The binder covers a surface of the target, a DUF4262 domain-containing protein from Mycobacteriales, where an exposed strand runs between two helices. The strand offers backbone hydrogen bonds, while the helices present nonpolar patches bordered by charged residues.

Target sequence: MRTQSDPVEFAHRAIAKRYWTVTAVRAAQRVGFPSFAYTTGLTSLGHPELIIYGLEPGVAGSILNTVGHRIARAGGRLVVGELLAGFIDGERDLMVIEALTTSDLRVALSVYGSVSALQLVWPDAAGQYPWSAGYGIAKTVQPLAGLPAA

Starting minibinder, 94 residues: MPNLIYFSFNPPGKGGINYFLFVELDEEKVTVYIYVQKKVYERILPRNATEEEVKKALDEVVEEASKDFPELKEALEENKKNIIDAFRYLKSKS

A model of the two together, with the target as the first chain:
């Protein structure tokens, strides 16, 4: 065994212990791409990977880990359209959508070849999601990797 | 995108306390963070910080967070090596 710095090696170690890793990407300000974070390893637990856009890495990582531990402990699956309470101040919920575009999950793709993924979507201060006409945040901050929930 | 942040942080938090221990390398600095329930424990080092300096910073943030959240001590200690491995990776790509 080697303690390689490779993120794929980190993922394999976590998967062997029935855990996952979280990879966060902070886009450089000069480029203008959103920050995002995603899991690698939930696939081995029988669940799609998770991705979230537009949040500080610490916040994003905490959310992904909290949801991941819920999945691992309860054995349940998130359902597209499900609302996840308790992550956002106020009575605003994360919403689960299918991620139809998975190209951003580069470590997960390197480990598995192909993956299924769900995106966790956070609402603005008024409780609006990116697909609502009243959405108050620039859509480039939180792009949608899939279709809005019905 | 050279601002890739690697974390290996999967031992469960005890008592339902969730956390995120990570390292970031950008053009100017190395930062070691622990994020727990909106509290941030961090050390900022120059980009040319040595691995030994990063190890010391990591020990300090883990100690500080562990005093406030004793339930996390084992998980944070277990993740130290993964953070050092992440730092080595980030340096090799810079």
């Amino acid at each position: 065994m080697r303690t390689q710095s490779d993120p794929v090696e980190f993922a394999h170690r976590a998967i062997a212990k029935r855990y996952w890793t979280v990879t966060a990407v902070r886009a450089a300000q000069r480029v203008g791409f959103p920050s995002f974070a995603y899991t690698t390893g939930l696939t081995s637990l029988g669940h799609p990977e998770l991705i979230i856009y537009g949040l500080e890495p610490g916040v994003a990582g905490s959310i992904l880990n909290t949801v991941g531990h819920r999945i691992a402990r309860a054995g349940g699956r998130l359902v597209v359209g499900e609302l996840l309470a308790g992550f956002i101040d106020g009575e605003r919920d994360l919403m689960v959508i299918e991620a139809l575009t998975t190209s951003d999950l580069r470590v997960a793709l390197s480990v598995y070849g192909s993956v299924s993924a769900l995106q966790l979507v956070w609402p603005d201060a008024a409780g609006q999601y990116p697909w609502s006409a009243g959405y108050g945040i620039a859509k480039t901050v939180q792009p949608l990797a899939g279709l809005p929930a019905a | 995108m050279p601002n890739l942040i690697y974390f290996s942080f999967n031992p469960p938090g005890k008592g339902g306390i969730n956390y995120f221990l990570f390292v970031e390398l950008d053009e100017e600095k190395v930062t070691v963070y622990i994020y727990v329930q909106k509290k941030v424990y961090e050390r900022i080092l120059p980009r040319n910080a040595t691995e030994e300096e990063v190890k010391k910073a990591l020990d300090e943030v883990v100690e500080e967070a562990s005093k406030d959240f004793p339930e996390l001590k084992e998980a944070l200690e277990e993740n130290k090596k993964n953070i050092i491995d992440a730092f080595r990776y980030l340096k090799s790509k810079s």

All structures and binding outcomes here are computed predictions, not experimental measurements.

The first candidate, Asn82→Glu in the binder's second helix, is predicted to be tolerated. A hydrogen bond to target Arg13 becomes a salt bridge, and the longer side chain reaches target Phe10. Pairing the charges brings no evident benefit, so the starting design remains the current lead.

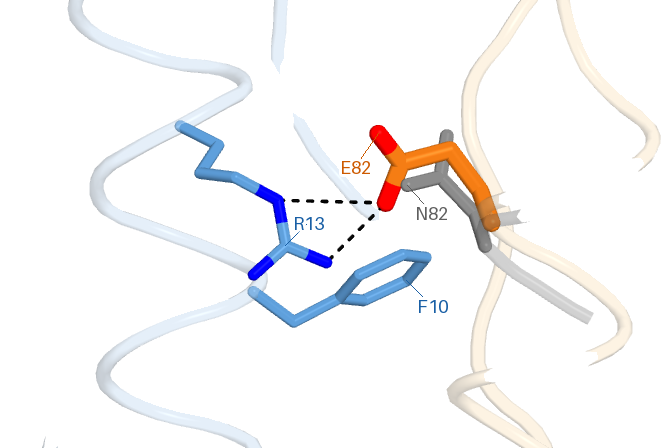
Asn82→Glu beside target Phe10 and Arg13, with the old side chain gray, the new one orange and target residues blue. Only one of the repeated predictions is pictured each time, with dashes for its possible hydrogen bonds; the discussion ignores those that don't recur across predictions.

Ile5→Val, in the binder's first strand, leaves predicted binding about the same. Valine keeps the backbone hydrogen bond to target Ala24 but no longer fits against that residue or target Pro57, and binder Glu78 loses its salt bridge to target Lys17. The retained backbone pairing may be enough to accommodate a smaller nonpolar residue. Isoleucine stays.

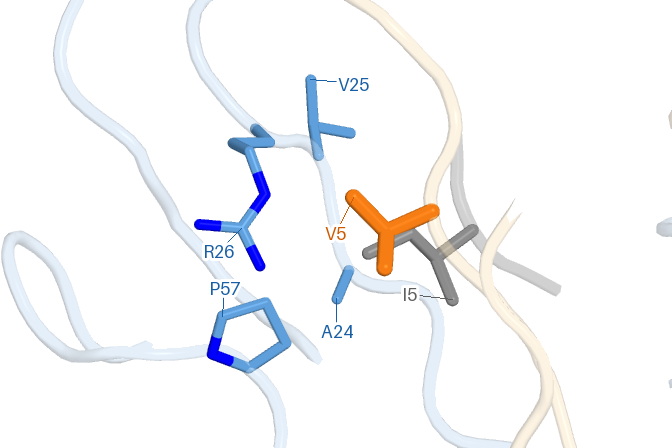
Ile5→Val with target Ala24, Val25, Arg26 and Pro57.

In a binder loop, Gly13→Tyr is neutral by the score and is set aside. Glycine only grazes target Arg73, and tyrosine only grazes target His69, so the added ring finds little surface to cover.

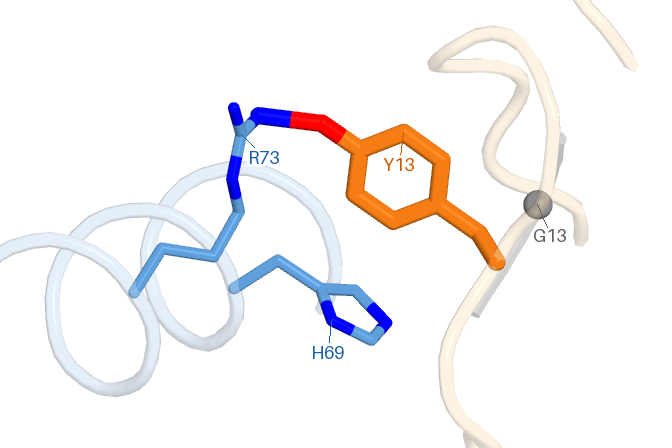
Gly13→Tyr near target His69 and Arg73.

Combining Leu4→Gln in the first strand with Glu24→His in the second is predicted to make little difference. Position 4 exchanges packing against target Thr23 for a backbone hydrogen bond with target Arg26, while histidine gives up the salt bridge to that arginine. More backbone pairing appears along the target strand, but binder Asn18 loses its hydrogen bond to target Thr66. Gains and losses may cancel, and neither mutation is kept.

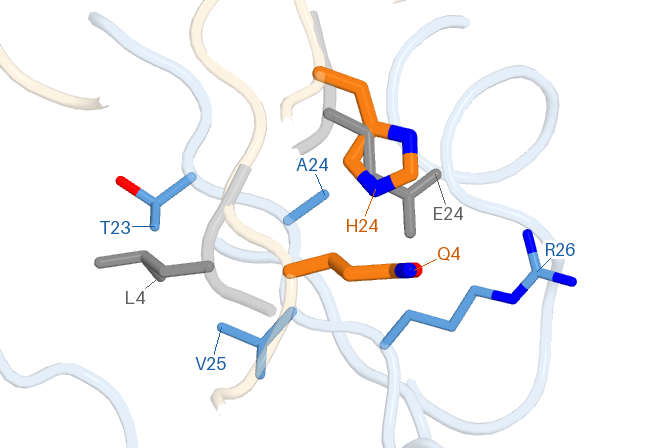
Leu4→Gln and Glu24→His along target Thr23 to Arg26.

Asp85→Glu, in the second helix, is predicted to be advantageous and becomes part of the current lead. Both acids lie against target Phe10 and form a salt bridge with target Arg13. The extra methylene may let the charges meet more comfortably, but the contacts do not explain the gain: the only change is a lost hydrogen bond between binder Asn18 and target Thr66.

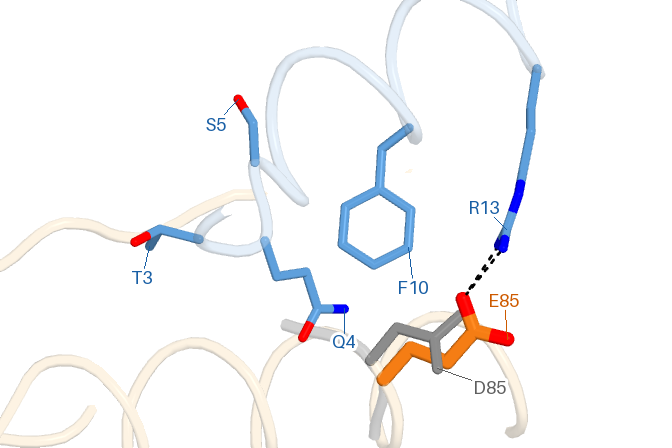
Asp85→Glu among target Thr3, Gln4, Ser5, Phe10 and Arg13.

With Phe7→Met in the first strand, the candidate is level with the current lead by the score. Phenylalanine skims target Thr21 and Val22, whereas methionine settles against target Pro7 and Phe10, and binder Ser8 pairs with the backbone of target Val22. Added contacts need not mean a better design, and methionine is not adopted.

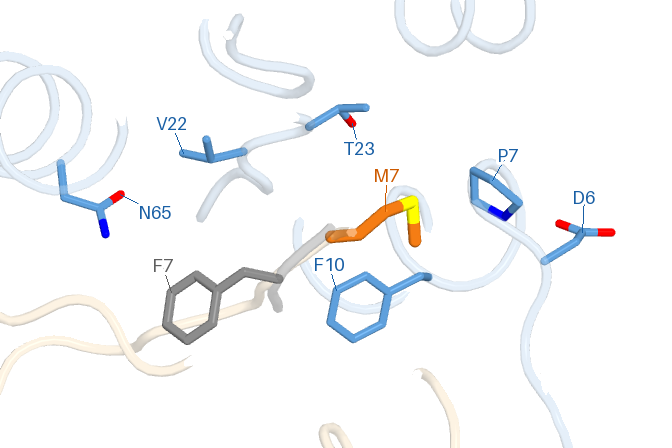
Phe7→Met with target Pro7, Phe10, Val22 and Thr23.

At the same position, Phe7→Asn is predicted to bind better and is carried forward. Asparagine has as little contact with target Thr21 and Val22 as phenylalanine does, but binder Ile5 now meets target Arg26 and binder Ser8 meets target Phe10. Perhaps a small polar residue lets the strand settle in a way that the larger, nonpolar phenylalanine and methionine do not.

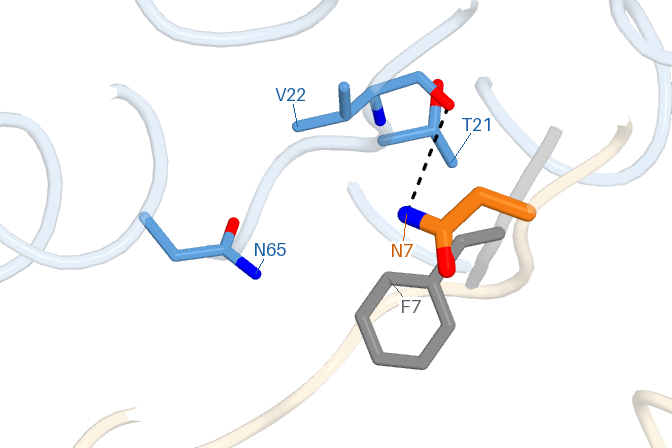
Phe7→Asn beside target Thr21, Val22 and Asn65.

Tyr33→Glu in the third strand and Ala86→Phe in the second helix are together superior by the score, and both enter the current lead. Position 33 stays marginal, brushing target Gly58 instead of Arg26. Where alanine touches only target Phe10, the new ring also covers target Pro7. Binder Tyr6 gains contact with target Thr21 and binder Asn10 bonds to target Asn65, while binder Phe22 leaves target Gly58. Fuller nonpolar packing is a plausible cause, but neither mutation is tested alone.

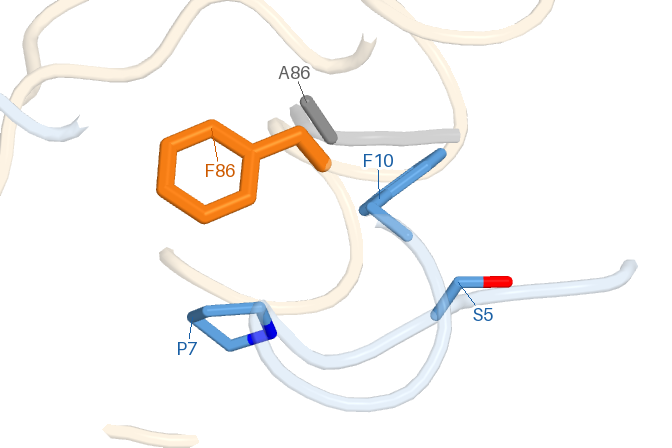
Ala86→Phe with target Ser5, Pro7 and Phe10.

The loop mutation Asn18→Leu is predicted to be damaging. Leucine retains contact with target Thr66 and adds His69, but binder Tyr6 shifts from target Pro7, Phe10 and Thr21 toward Ala24 and Pro57. That rearrangement may cost more than the local packing supplies.

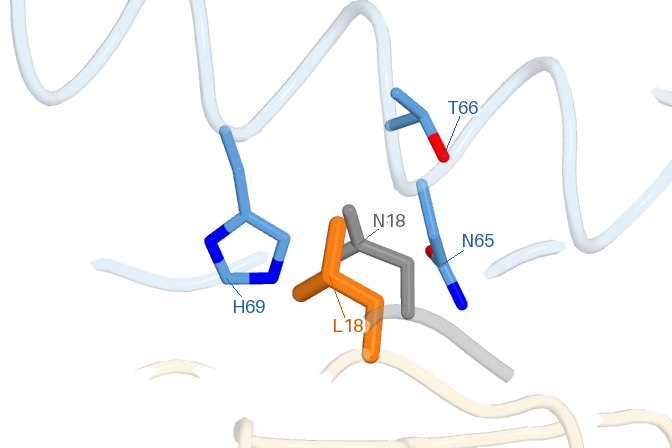
Asn18→Leu near target Asn65, Thr66 and His69.

Asn18→Gly is predicted to be tolerated. Backbone hydrogen bonds to target Ser62 and Thr66 replace the side-chain contact with Thr66, although binder Asn3 and Ile5 lose their pairing with the target strand. Glycine's flexibility may allow the loop to compensate. The current lead keeps asparagine.

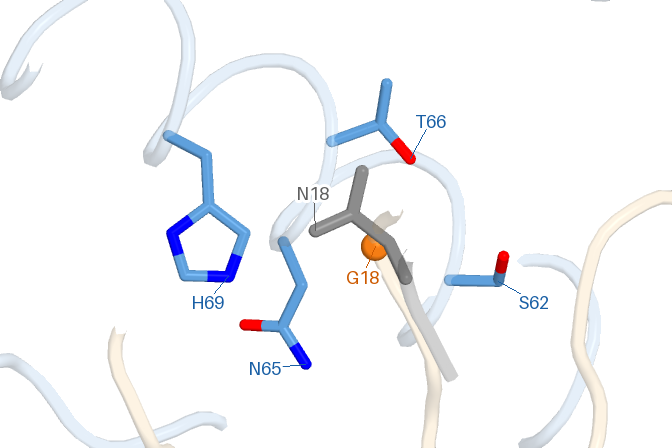
Asn18→Gly with target Ser62, Asn65, Thr66 and His69.

Back in the first strand, Ile5→Lys is inferior by the score. Lysine preserves the backbone bond to target Ala24 and the packing against Ala24 and Pro57. However, it puts a positive charge beside target Arg26, where isoleucine rests an uncharged side chain, so repulsion is a likely penalty.

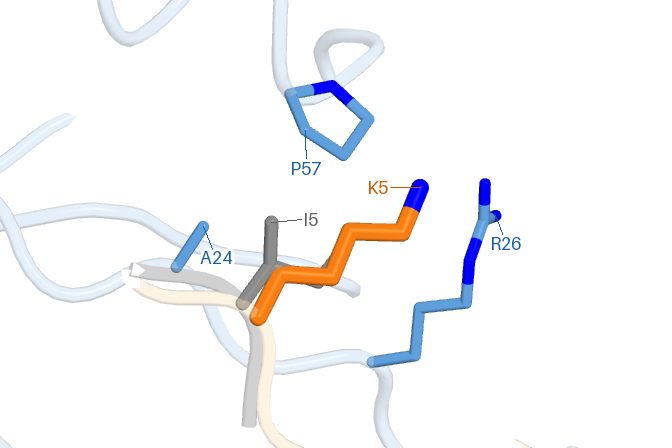
Ile5→Lys beside target Ala24, Arg26 and Pro57.

A candidate carrying both Ile5→Glu and Asn7→Gly is predicted to bind worse. Glutamate abandons isoleucine's contacts for a salt bridge with target Arg106. The backbone bond to target Ala24 disappears, as does the one Asn7 makes to target Val22 in the current lead, and binder Tyr6 again leaves target Pro7 and Phe10. Disrupted strand pairing probably matters, though the effect cannot be assigned to either mutation.

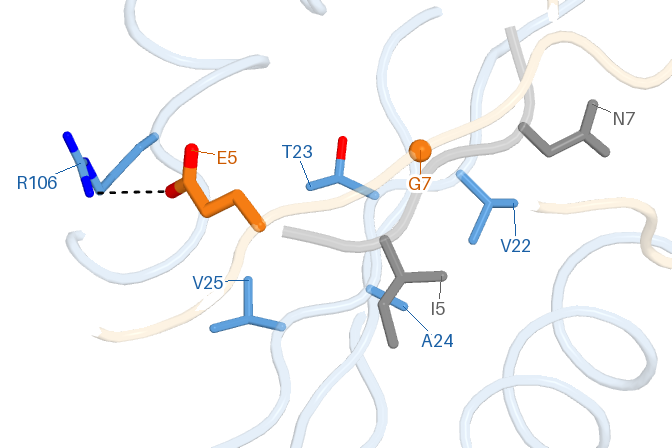
Ile5→Glu and Asn7→Gly, with the old binder laid onto the new pose, near target Val22 to Val25 and Arg106.

For Phe20→His, in the second strand, predicted binding is far worse. Phenylalanine spans target Val22, Pro57 and Gly61, a nonpolar patch between strand and helix. Histidine stays against Gly61 and hydrogen-bonds to the backbone of Pro57, but loses the remaining packing. A polar bond appears to be a poor substitute for covering this patch.

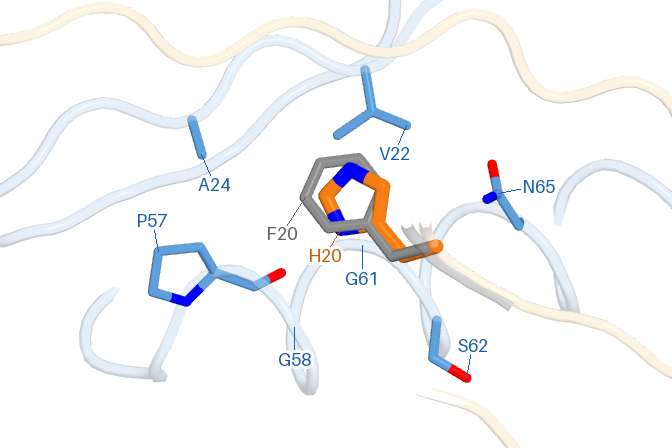
Phe20→His among target Val22, Pro57, Gly58 and Gly61.

Tyr89→Leu, in the second helix, is predicted to weaken binding. Tyrosine lies along target Ser5, Asp6 and Pro7, whereas leucine misses Asp6. Binder Glu51 also loses its salt bridge to target Arg2, and binder Asn82 and Glu85 lose contact with target Phe10 and Thr3, respectively. The broad ring may help hold the target's amino-terminal segment in place.

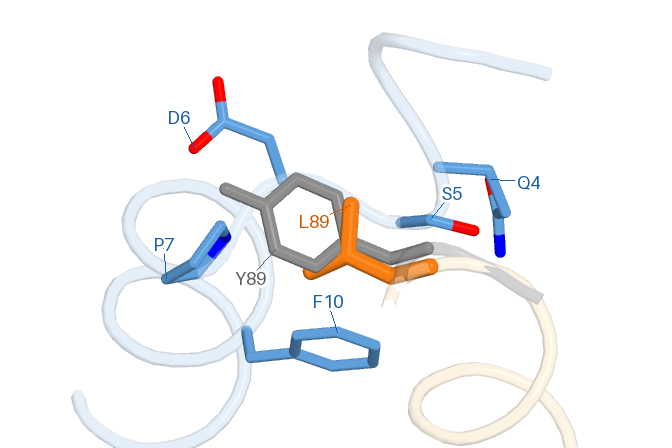
Tyr89→Leu with target Gln4 to Pro7 and Phe10.

The first-strand mutation Leu4→Phe is inferior by the score. Neither side chain engages much: leucine lightly meets target Pro7 and Thr23 to Val25, and phenylalanine just Ala24 and Val25. Binder Ile5 loses contact with target Arg26, and binder Tyr6 with target Pro7, suggesting that the ring unsettles its neighbours.

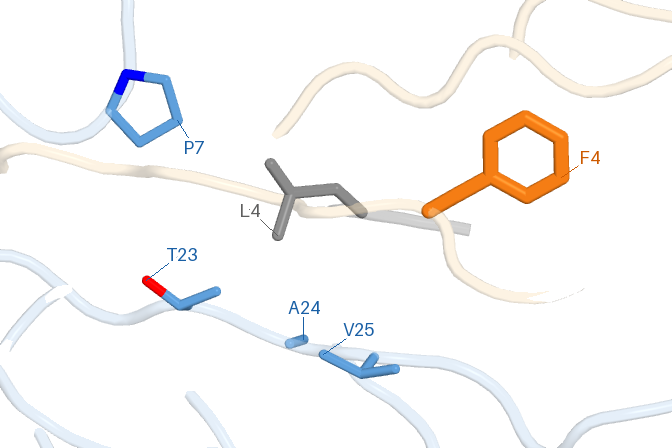
Leu4→Phe near target Pro7, Thr23, Ala24 and Val25.

Pairing Tyr19→His in a loop with Phe20→Tyr in the adjoining strand is predicted to be damaging. Position 19 keeps its backbone hydrogen bond to target Asn65, and the ring at position 20 still covers target Val22, Pro57 and Gly61. Only the contact between binder Ile5 and target Arg26 is lost. A hydroxyl may be unwelcome on the nonpolar patch, but the contacts explain little and either mutation could be responsible.

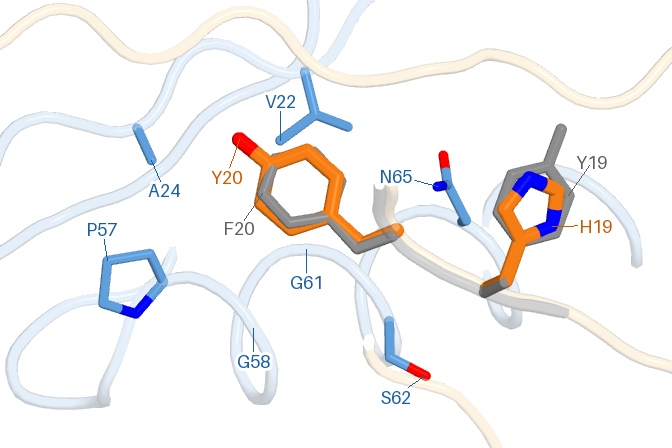
Tyr19→His and Phe20→Tyr with target Val22, Pro57, Gly61 and Asn65.

The best design overall carries Phe7→Asn, Tyr33→Glu, Asp85→Glu and Ala86→Phe. It is predicted to bind far better than the start, and its interface is modelled with confidence.

Final sequence: MPNLIYNSFNPPGKGGINYFLFVELDEEKVTVEIYVQKKVYERILPRNATEEEVKKALDEVVEEASKDFPELKEALEENKKNIIEFFRYLKSKS

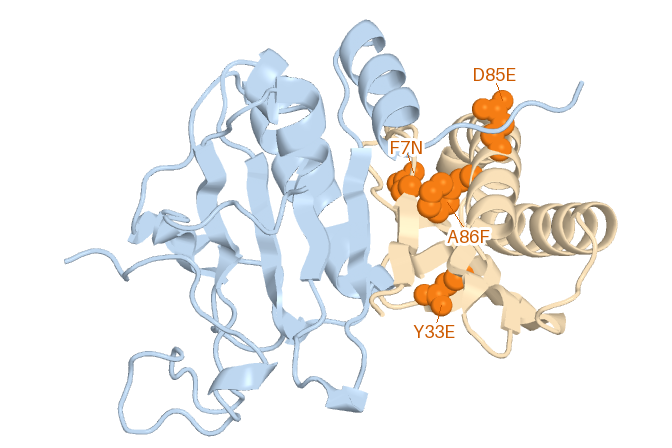
The final complex, with the target pale blue, the binder pale orange and side chains that differ from the start as orange spheres.

Against this target, the predictions favor a binder strand whose positions 3, 5 and 7 pair with the backbone of target Arg26, Ala24 and Val22. Binder position 5 suits a branched nonpolar residue, and position 7 does best with asparagine among those tried. Binder Phe20 covers the patch around target Val22 and Pro57, while binder Tyr6, Phe86 and Tyr89 gather around target Pro7 and Phe10, with Glu85 reaching target Arg13.

The predictions argue most strongly against histidine at binder position 20. They also disfavor a positive charge at 5, phenylalanine at 4, and leucine at 18 or 89. Extra contacts at the rim appear to count for less than preserving the aromatic packing and the placement of the first strand.